# Changing a minibinder against an HTH cro/C1-type protein

The target is an HTH cro/C1-type domain-containing protein from Sphingomonadaceae.

Target sequence: MTAPFHDWYLKEWLATLRKKQADIARDLDWNKARVSLMLRGEQQYTRDSINELAAYLNIRPHELLMHPDDAMALRRLREDAIKIASEAPRDDATEVSSGQRKRAG

Starting binder: DEELEAALEQLEVQIETLRQAVEQAQQWRREVEEIPRRAPGRREAVRGIARRLDRILARWGRRLRRLIRRYREAAEELAQ

Predicted starting complex, target first:
Amino acid sequence: MTAPFHDWYLKEWLATLRKKQADIARDLDWNKARVSLMLRGEQQYTRDSINELAAYLNIRPHELLMHPDDAMALRRLREDAIKIASEAPRDDATEVSSGQRKRAG
Amino acid sequence: DEELEAALEQLEVQIETLRQAVEQAQQWRREVEEIPRRAPGRREAVRGIARRLDRILARWGRRLRRLIRRYREAAEELAQ
């Protein structure tokens, strides 16, 4: 209705990454009005725009469509799943308890 | 007209981008489901992971369906 293109989280990502809209205008050479409208979801964006912003923010393009909390939760869930899956691989990895042997507090 | 065509282009970007995210999350959900089968003692540890993935997938699924509906509606309007 008021923001037909608001299905993204560019504003939230800038806050999370401690960047300002002025940084986008400067670093991507976009005019300030365009950046402001895109932050509000009031400017139509293209595949090039979303890819350019994602590359600038060092995130995946699809992460712009999710809240940073969800994106970071997904990354953490992946790390946790990998960690759990690797602790007892069923083969003969008896020479390694790397986490236990170097926990060295 | 030009406004409708631009809207369709943006919806295509959103749909393709979100579909990719959904496919990735679905792959992780399947991998998480396999962990208890190999390591039954870790069932509770992965249960929380699976629940959060299911919530994300449900949320993204609803958004994806909404985007596809908007795309179809705009495409029909343009064809008129």
């Amino acid at each position: 209705m008021t923001a037909p293109f608001h299905d993204w989280y560019l504003k939230e990502w800038l806050a999370t990454l401690r960047k300002k809209q002025a940084d986008i205008a400067r670093d991507l050479d976009w005019n300030k009005a365009r950046v402001s409208l895109m932050l509000r979801g009031e400017q139509q964006y293209t595949r090039d725009s979303i890819n350019e912003l994602a590359a600038y923010l060092n995130i995946r393009p699809h992460e712009l469509l999710m809240h940073p909390d969800d994106a970071m939760a997904l990354r953490r869930l992946r790390e946790d799943a990998i960690k759990i899956a690797s602790e007892a691989p069923r083969d003969d990895a008896t020479e390694v308890s790397s986490g236990q042997r170097k926990r060295a507090g | 007209d030009e406004e409708l065509e631009a809207a369709l282009e943006q919806l295509e970007v959103q749909i393709e981008t979100l579909r990719q995210a959904v496919e990735q999350a679905q792959q992780w959900r399947r991998e998480v489901e396999e962990i208890p089968r190999r390591a039954p003692g870790r069932r509770e540890a992965v249960r929380g992971i699976a629940r959060r993935l299911d919530r994300i997938l449900a949320r993204w699924g609803r958004r994806l369906r909404r985007l596809i509906r908007r795309y179809r509606e705009a495409a029909e309007e343009l064809a008129q």

Every structure and binding outcome here is a computed prediction, not a measurement.

## 1. V32K and R42Q

Binder Val32 grazes target Ala81, while the binder's loop residue Arg42 lies against target Ile84 and salt-bridges Glu87. Is V32K with R42Q deleterious to binding?

Yes, it is predicted to be, so the starting design remains the running best. The variant cannot be placed reliably on the target, leaving the cause unclear.

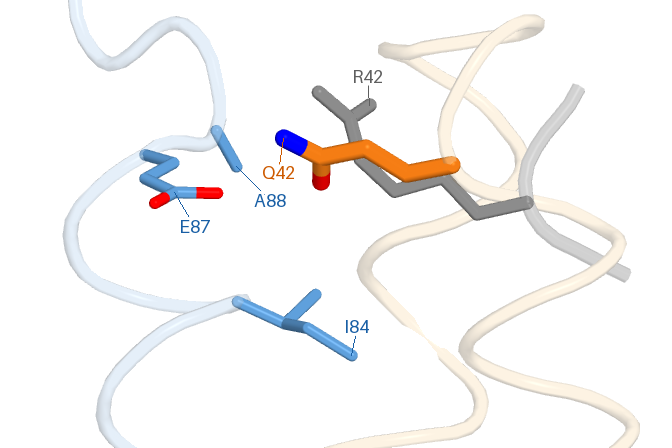
R42Q near target Ile84 and Glu87, with the old side chain gray, the new one orange and target residues blue. Dashes in these pictures mark polar contacts in a single prediction; the text counts only contacts that most of the models share.

## 2. L18R

Leu18, in the binder's first helix, only brushes target Leu65. Where does L18R belong: stronger binder, weaker binder or no change?

Essentially no change is predicted, and it is not kept. Arg18 rests on target Leu65, but binder Arg63 loses its hydrogen bonds to the target backbone, perhaps cancelling the gain.

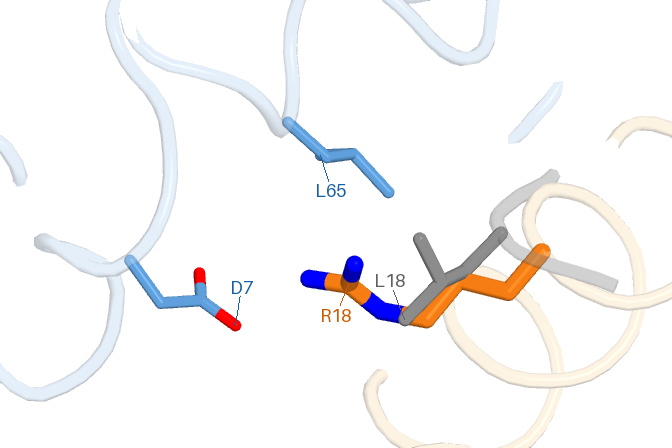
L18R with target Asp7 and Leu65.

## 3. R59M and R63L

In the binder's second helix, Arg59 salt-bridges target Asp70, and Arg63 hydrogen-bonds to the backbone of target Asp7 and Leu65. Does R59M with R63L make a stronger binder or a weaker one?

Neither: predicted binding is about equal, and the running best stands. Those polar links vanish, but Leu63 meets target Asp7 and binder Ile56 meets target Leu74, so packing may compensate.

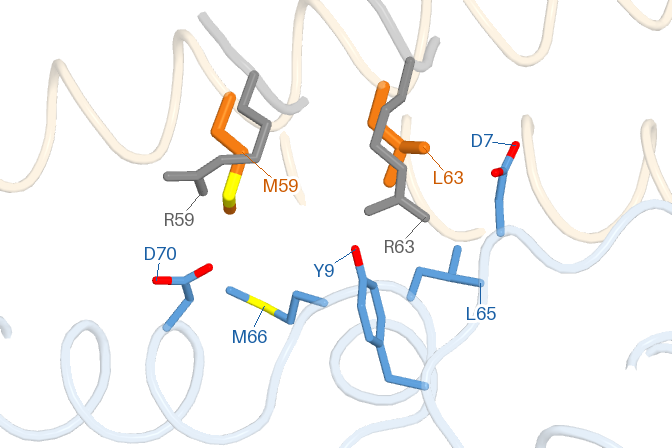
R59M and R63L with target Asp7, Leu65 and Asp70.

## 4. A39V

Ala39, in the binder's loop, has no consistent target contact. Would A39V disrupt binding?

No, it enhances predicted binding and is carried forward. Val39 reaches target Ile84 and Ala88, probably covering nonpolar surface that alanine is too short to reach.

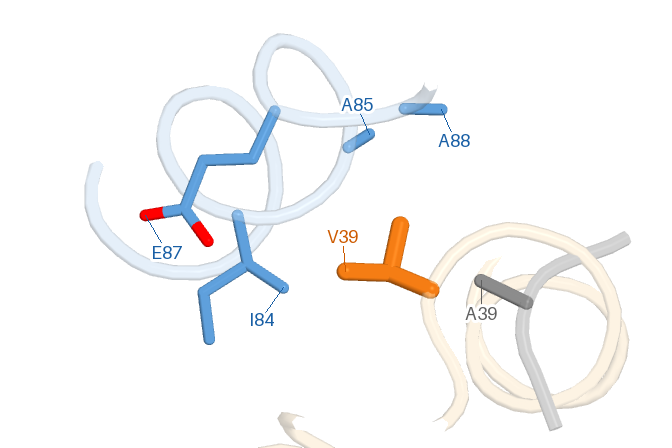
A39V with target Ile84 and Ala88.

## 5. R38A and R63S

Binder Arg38, ending the first helix, skims target Ala85 and Ala88, while binder Arg63 bonds to the backbone of target Asp7 and Leu65. What do R38A and R63S together mean for binding?

Modelled binding is enhanced, and both are kept. Ala38 makes little contact, and Ser63 hydrogen-bonds to target Asp7. Shorter side chains may cost less to immobilize, though neither change is tested alone.

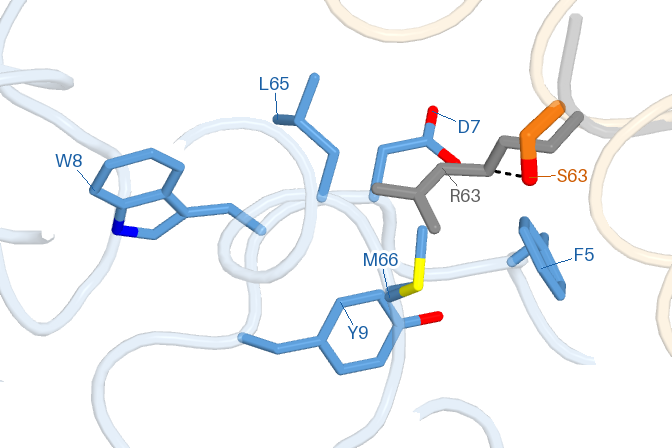
R63S with target Asp7 and Leu65.

## 6. W28F and R52Q

Binder Trp28, in the first helix, lies against target Leu74, Leu77 and Arg78. Binder Arg52, in the second, also touches that Leu77. Is W28F with R52Q deleterious?

No, the pair is predicted to be advantageous and joins the running best. Both positions keep their partners, and Phe28 adds target Ala81 and Val96. The smaller ring may fit better, although Gln52 could also contribute.

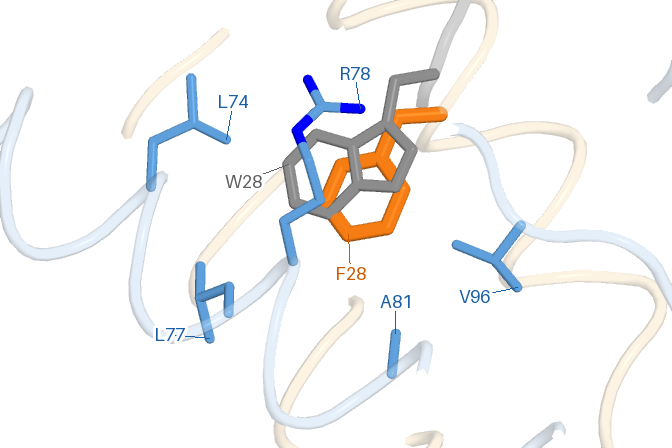
W28F with target Leu74, Leu77, Arg78, Ala81 and Val96.

## 7. A21S and I56K

Binder Ala21 touches target His62, and binder Ile56 touches target Leu74. Is A21S with I56K stronger, weaker or unchanged?

Far weaker in the prediction, so both are dropped. Ser21 hydrogen-bonds to target His62, Lys56 trades target Leu74 for a salt bridge with Asp70, and two links to target Asp7 disappear. The new polar bonds apparently cannot repay these losses.

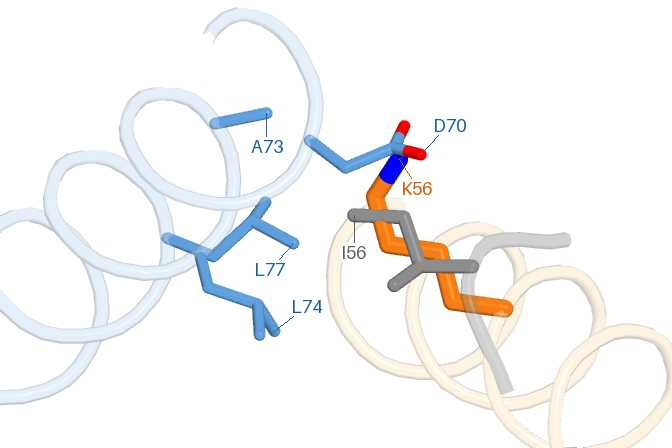
I56K with target Asp70 and Leu74.

## 8. I35S and S63H

Ile35, late in the binder's first helix, contacts target Ala81, Ala85 and Val96. Binder Ser63 bonds to target Asp7. Is I35S with S63H stronger or weaker than the running best?

It is computed to be weaker and is discarded. His63 contacts target Asp7 and Leu65, but Ser35 has no lasting partner. Lost hydrophobic packing is a plausible cause.

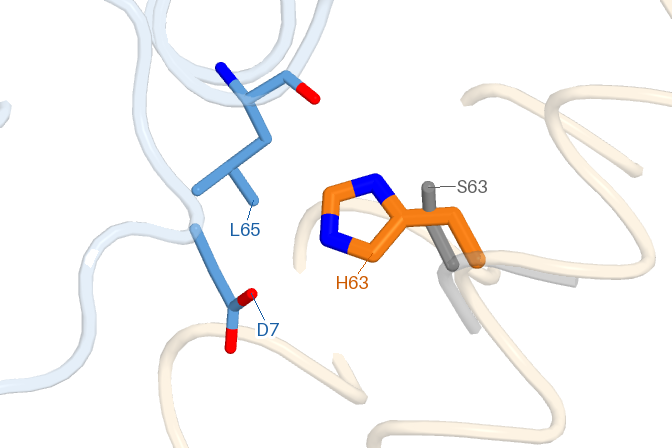
S63H with target Asp7 and Leu65.

## 9. F28D

Binder Phe28 nestles among target Leu74, Leu77, Arg78, Ala81 and Val96. Would F28D disrupt binding?

Yes, predicted binding suffers, so Phe28 stays. Asp28 salt-bridges target Arg78 but abandons the other partners, suggesting that this patch needs nonpolar coverage more than charge pairing.

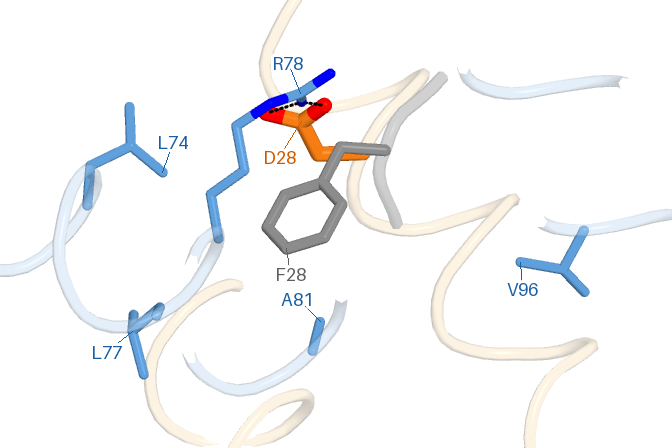
F28D with target Leu74, Leu77 and Arg78.

## 10. Q10E and T17L

In the binder's first helix, Gln10 touches target Tyr45 and bonds to its backbone, while Thr17 meets target His62 and Leu65. What is the consequence of Q10E with T17L?

Predicted binding is enhanced, and both are carried forward. Glu10 keeps its hold on target Tyr45, adding Gln44 and a hydrogen bond to Trp8. Leu17 adds target Pro61, and binder Glu16 pairs with target Arg47. Both polar and nonpolar gains may help.

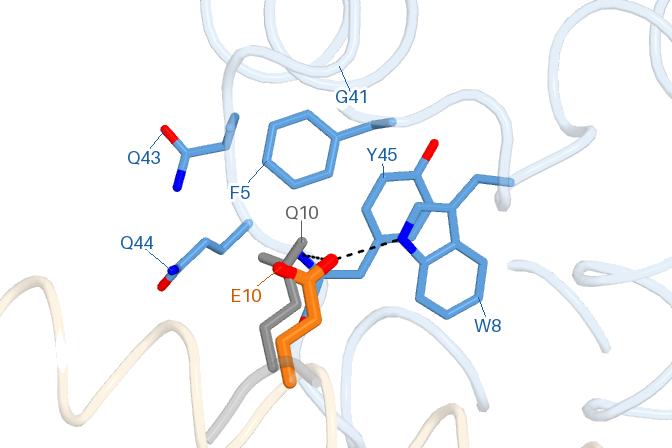
Q10E with target Trp8, Gln44 and Tyr45.

## 11. E10Q and R70Q

Binder Glu10 hydrogen-bonds to target Trp8 and the Tyr45 backbone, and binder Arg70 salt-bridges target Asp7. Is E10Q with R70Q deleterious?

Yes, according to the prediction, and neither is kept. Gln10 holds target Tyr45 but loses Trp8, while Gln70 gives up the salt bridge. Either loss could explain the decline.

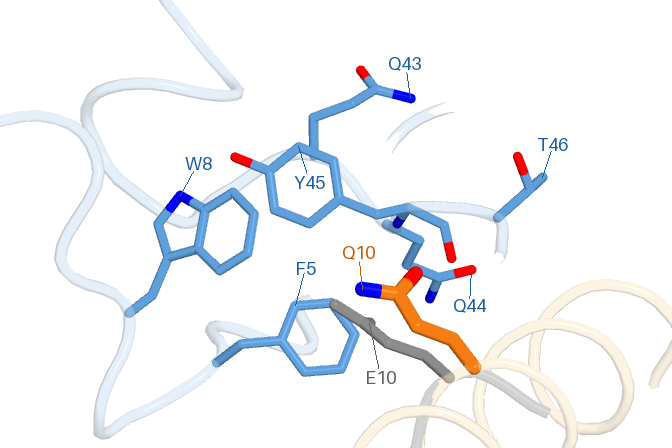
E10Q with target Phe5, Trp8 and Tyr45.

## 12. L17M and R66K

Binder Leu17 sits against target Pro61, His62 and Leu65, and binder Arg66 salt-bridges target Asp7. Does L17M with R66K count as stronger, weaker or unchanged?

Weaker as modelled, so the running best stands. Lys66 preserves the bridge, whereas Met17 touches target Ile50 and Pro61 but leaves His62 and Leu65. Branched leucine may suit this surface better.

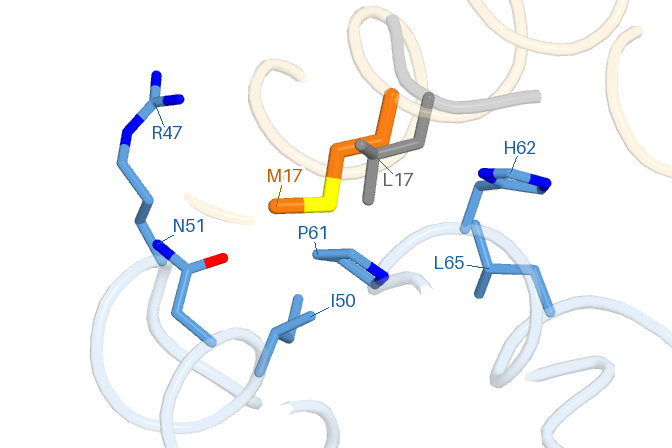
L17M with target Ile50, Pro61, His62 and Leu65.

## 13. E10L and R42D

Binder Glu10 engages target Trp8, Gln44 and Tyr45, while binder Arg42 touches target Ile84 and pairs with Glu87. Which describes E10L with R42D: a stronger binder or a weaker one?

A weaker one is predicted, and it is set aside. Leu10 only contacts target Tyr45, and Asp42 puts negative charge beside target Glu87. Lost hydrogen bonds and repulsion may both matter.

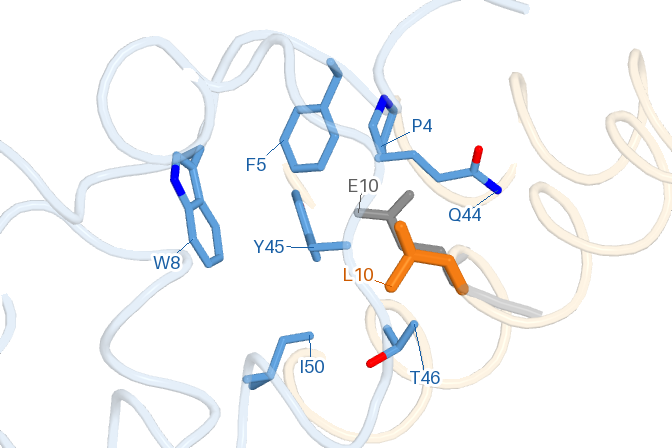
E10L with target Trp8, Gln44 and Tyr45.

## 14. V32F

Val32, in the binder's first helix, scarcely reaches target Ala81. Would V32F disrupt binding?

Yes, computed binding falls, and valine stays. Phe32 settles against target Ala81, but binder Phe28 and Glu31 lose target Val96, and Glu31 loses its bond to the target's Ser97 backbone. The ring may crowd that target loop away.

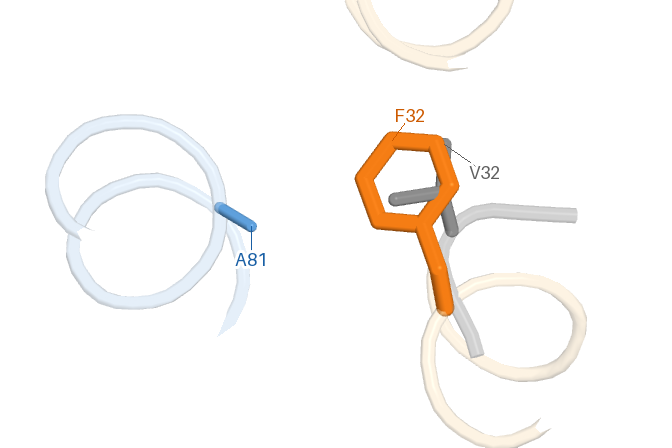
V32F with target Ala81.

## 15. E10I

Binder Glu10 touches target Gln44 and hydrogen-bonds to Trp8 and the Tyr45 backbone. How does E10I alone affect binding?

Predicted binding is reduced, so Glu10 remains. Ile10 keeps only packing against target Tyr45. Its side chain cannot accept hydrogen bonds, which this site seems to reward.

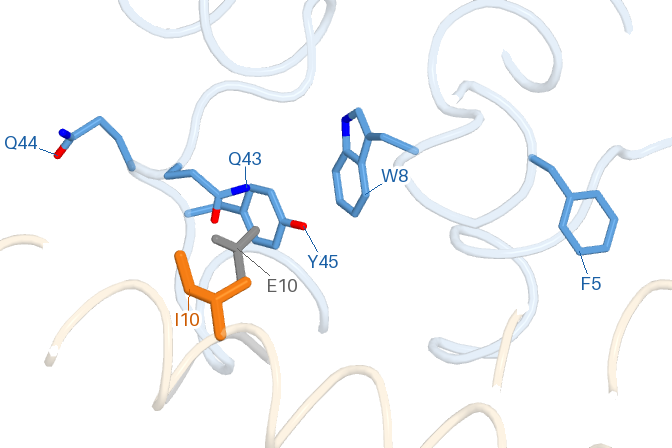
E10I with target Trp8, Gln44 and Tyr45.

## 16. F28Y and R59K

Binder Phe28 covers target Leu74, Leu77, Arg78, Ala81 and Val96, and binder Arg59 salt-bridges target Asp70. Is F28Y with R59K deleterious?

Yes, it is expected to be, and both are dropped. Lys59 keeps the bridge, but Tyr28 retains only target Arg78, now with a hydrogen bond, and binder Glu10 loses its hydrogen bonds. The hydroxyl may draw the ring off the nonpolar patch.

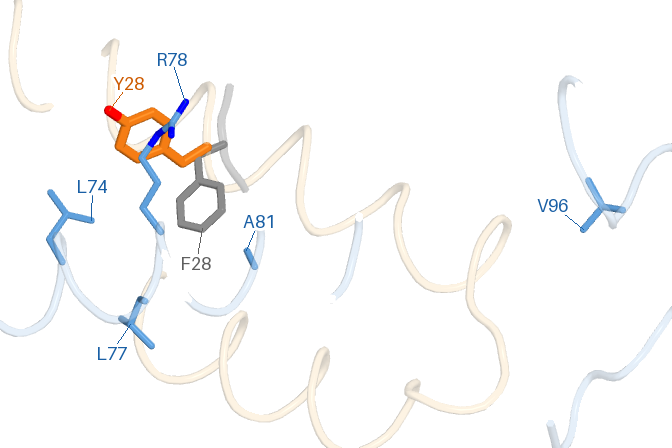
F28Y with target Leu74, Leu77 and Arg78.

## 17. I35M and I49T

Binder Ile35 now contacts target Ala81, Thr94 and Val96. Ile49, in the binder's second helix, contacts target Leu77, Asp80 and Ala81. Is I35M with I49T stronger, weaker or unchanged?

Predicted binding is weaker, and neither is kept. Met35 exchanges the target's loop residues for Ile84, while Thr49 retains only target Leu77. The isoleucines probably fill this region better.

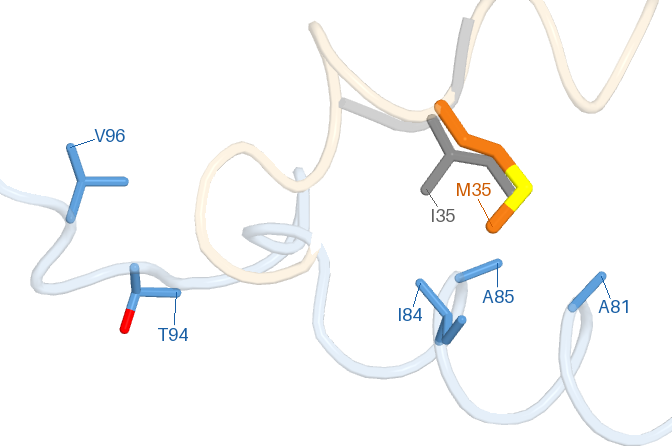
I35M with target Ala81, Ile84, Thr94 and Val96.

## What the predictions favor

The overall best is variant 10, carrying Q10E, T17L, W28F, R38A, A39V, R52Q and R63S. It is predicted to bind far better than the start, with a confidently modelled interface.

Final binder: DEELEAALEELEVQIELLRQAVEQAQQFRREVEEIPRAVPGRREAVRGIARQLDRILARWGRSLRRLIRRYREAAEELAQ

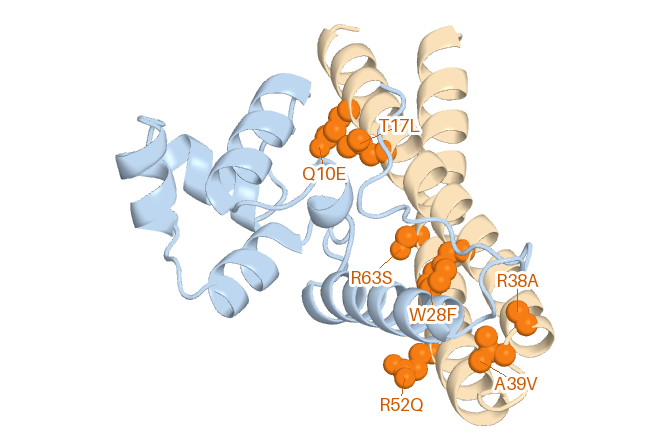
The final complex, with the target pale blue, the binder pale orange and side chains that differ from the start as orange spheres.

The predictions favor nonpolar coverage of the target from Leu74 to Ala88, supplied by binder Phe28, Ile35, Val39, Ile49 and Ile56. Binder Leu17 covers a second patch at target Pro61, His62 and Leu65.

They also favor a hydrogen-bond acceptor, glutamate, at binder position 10, facing target Trp8. Binder arginines 42, 59, 66 and 70 pair with target acids, though none is tested alone. Single changes give the clearest support to binder Glu10, Phe28, Val39 and a compact Val32.

The models disfavor bulk at binder position 32, possibly acid beside target Glu87, and polar replacements at the hydrophobic contacts, even when these form a new salt bridge or hydrogen bond.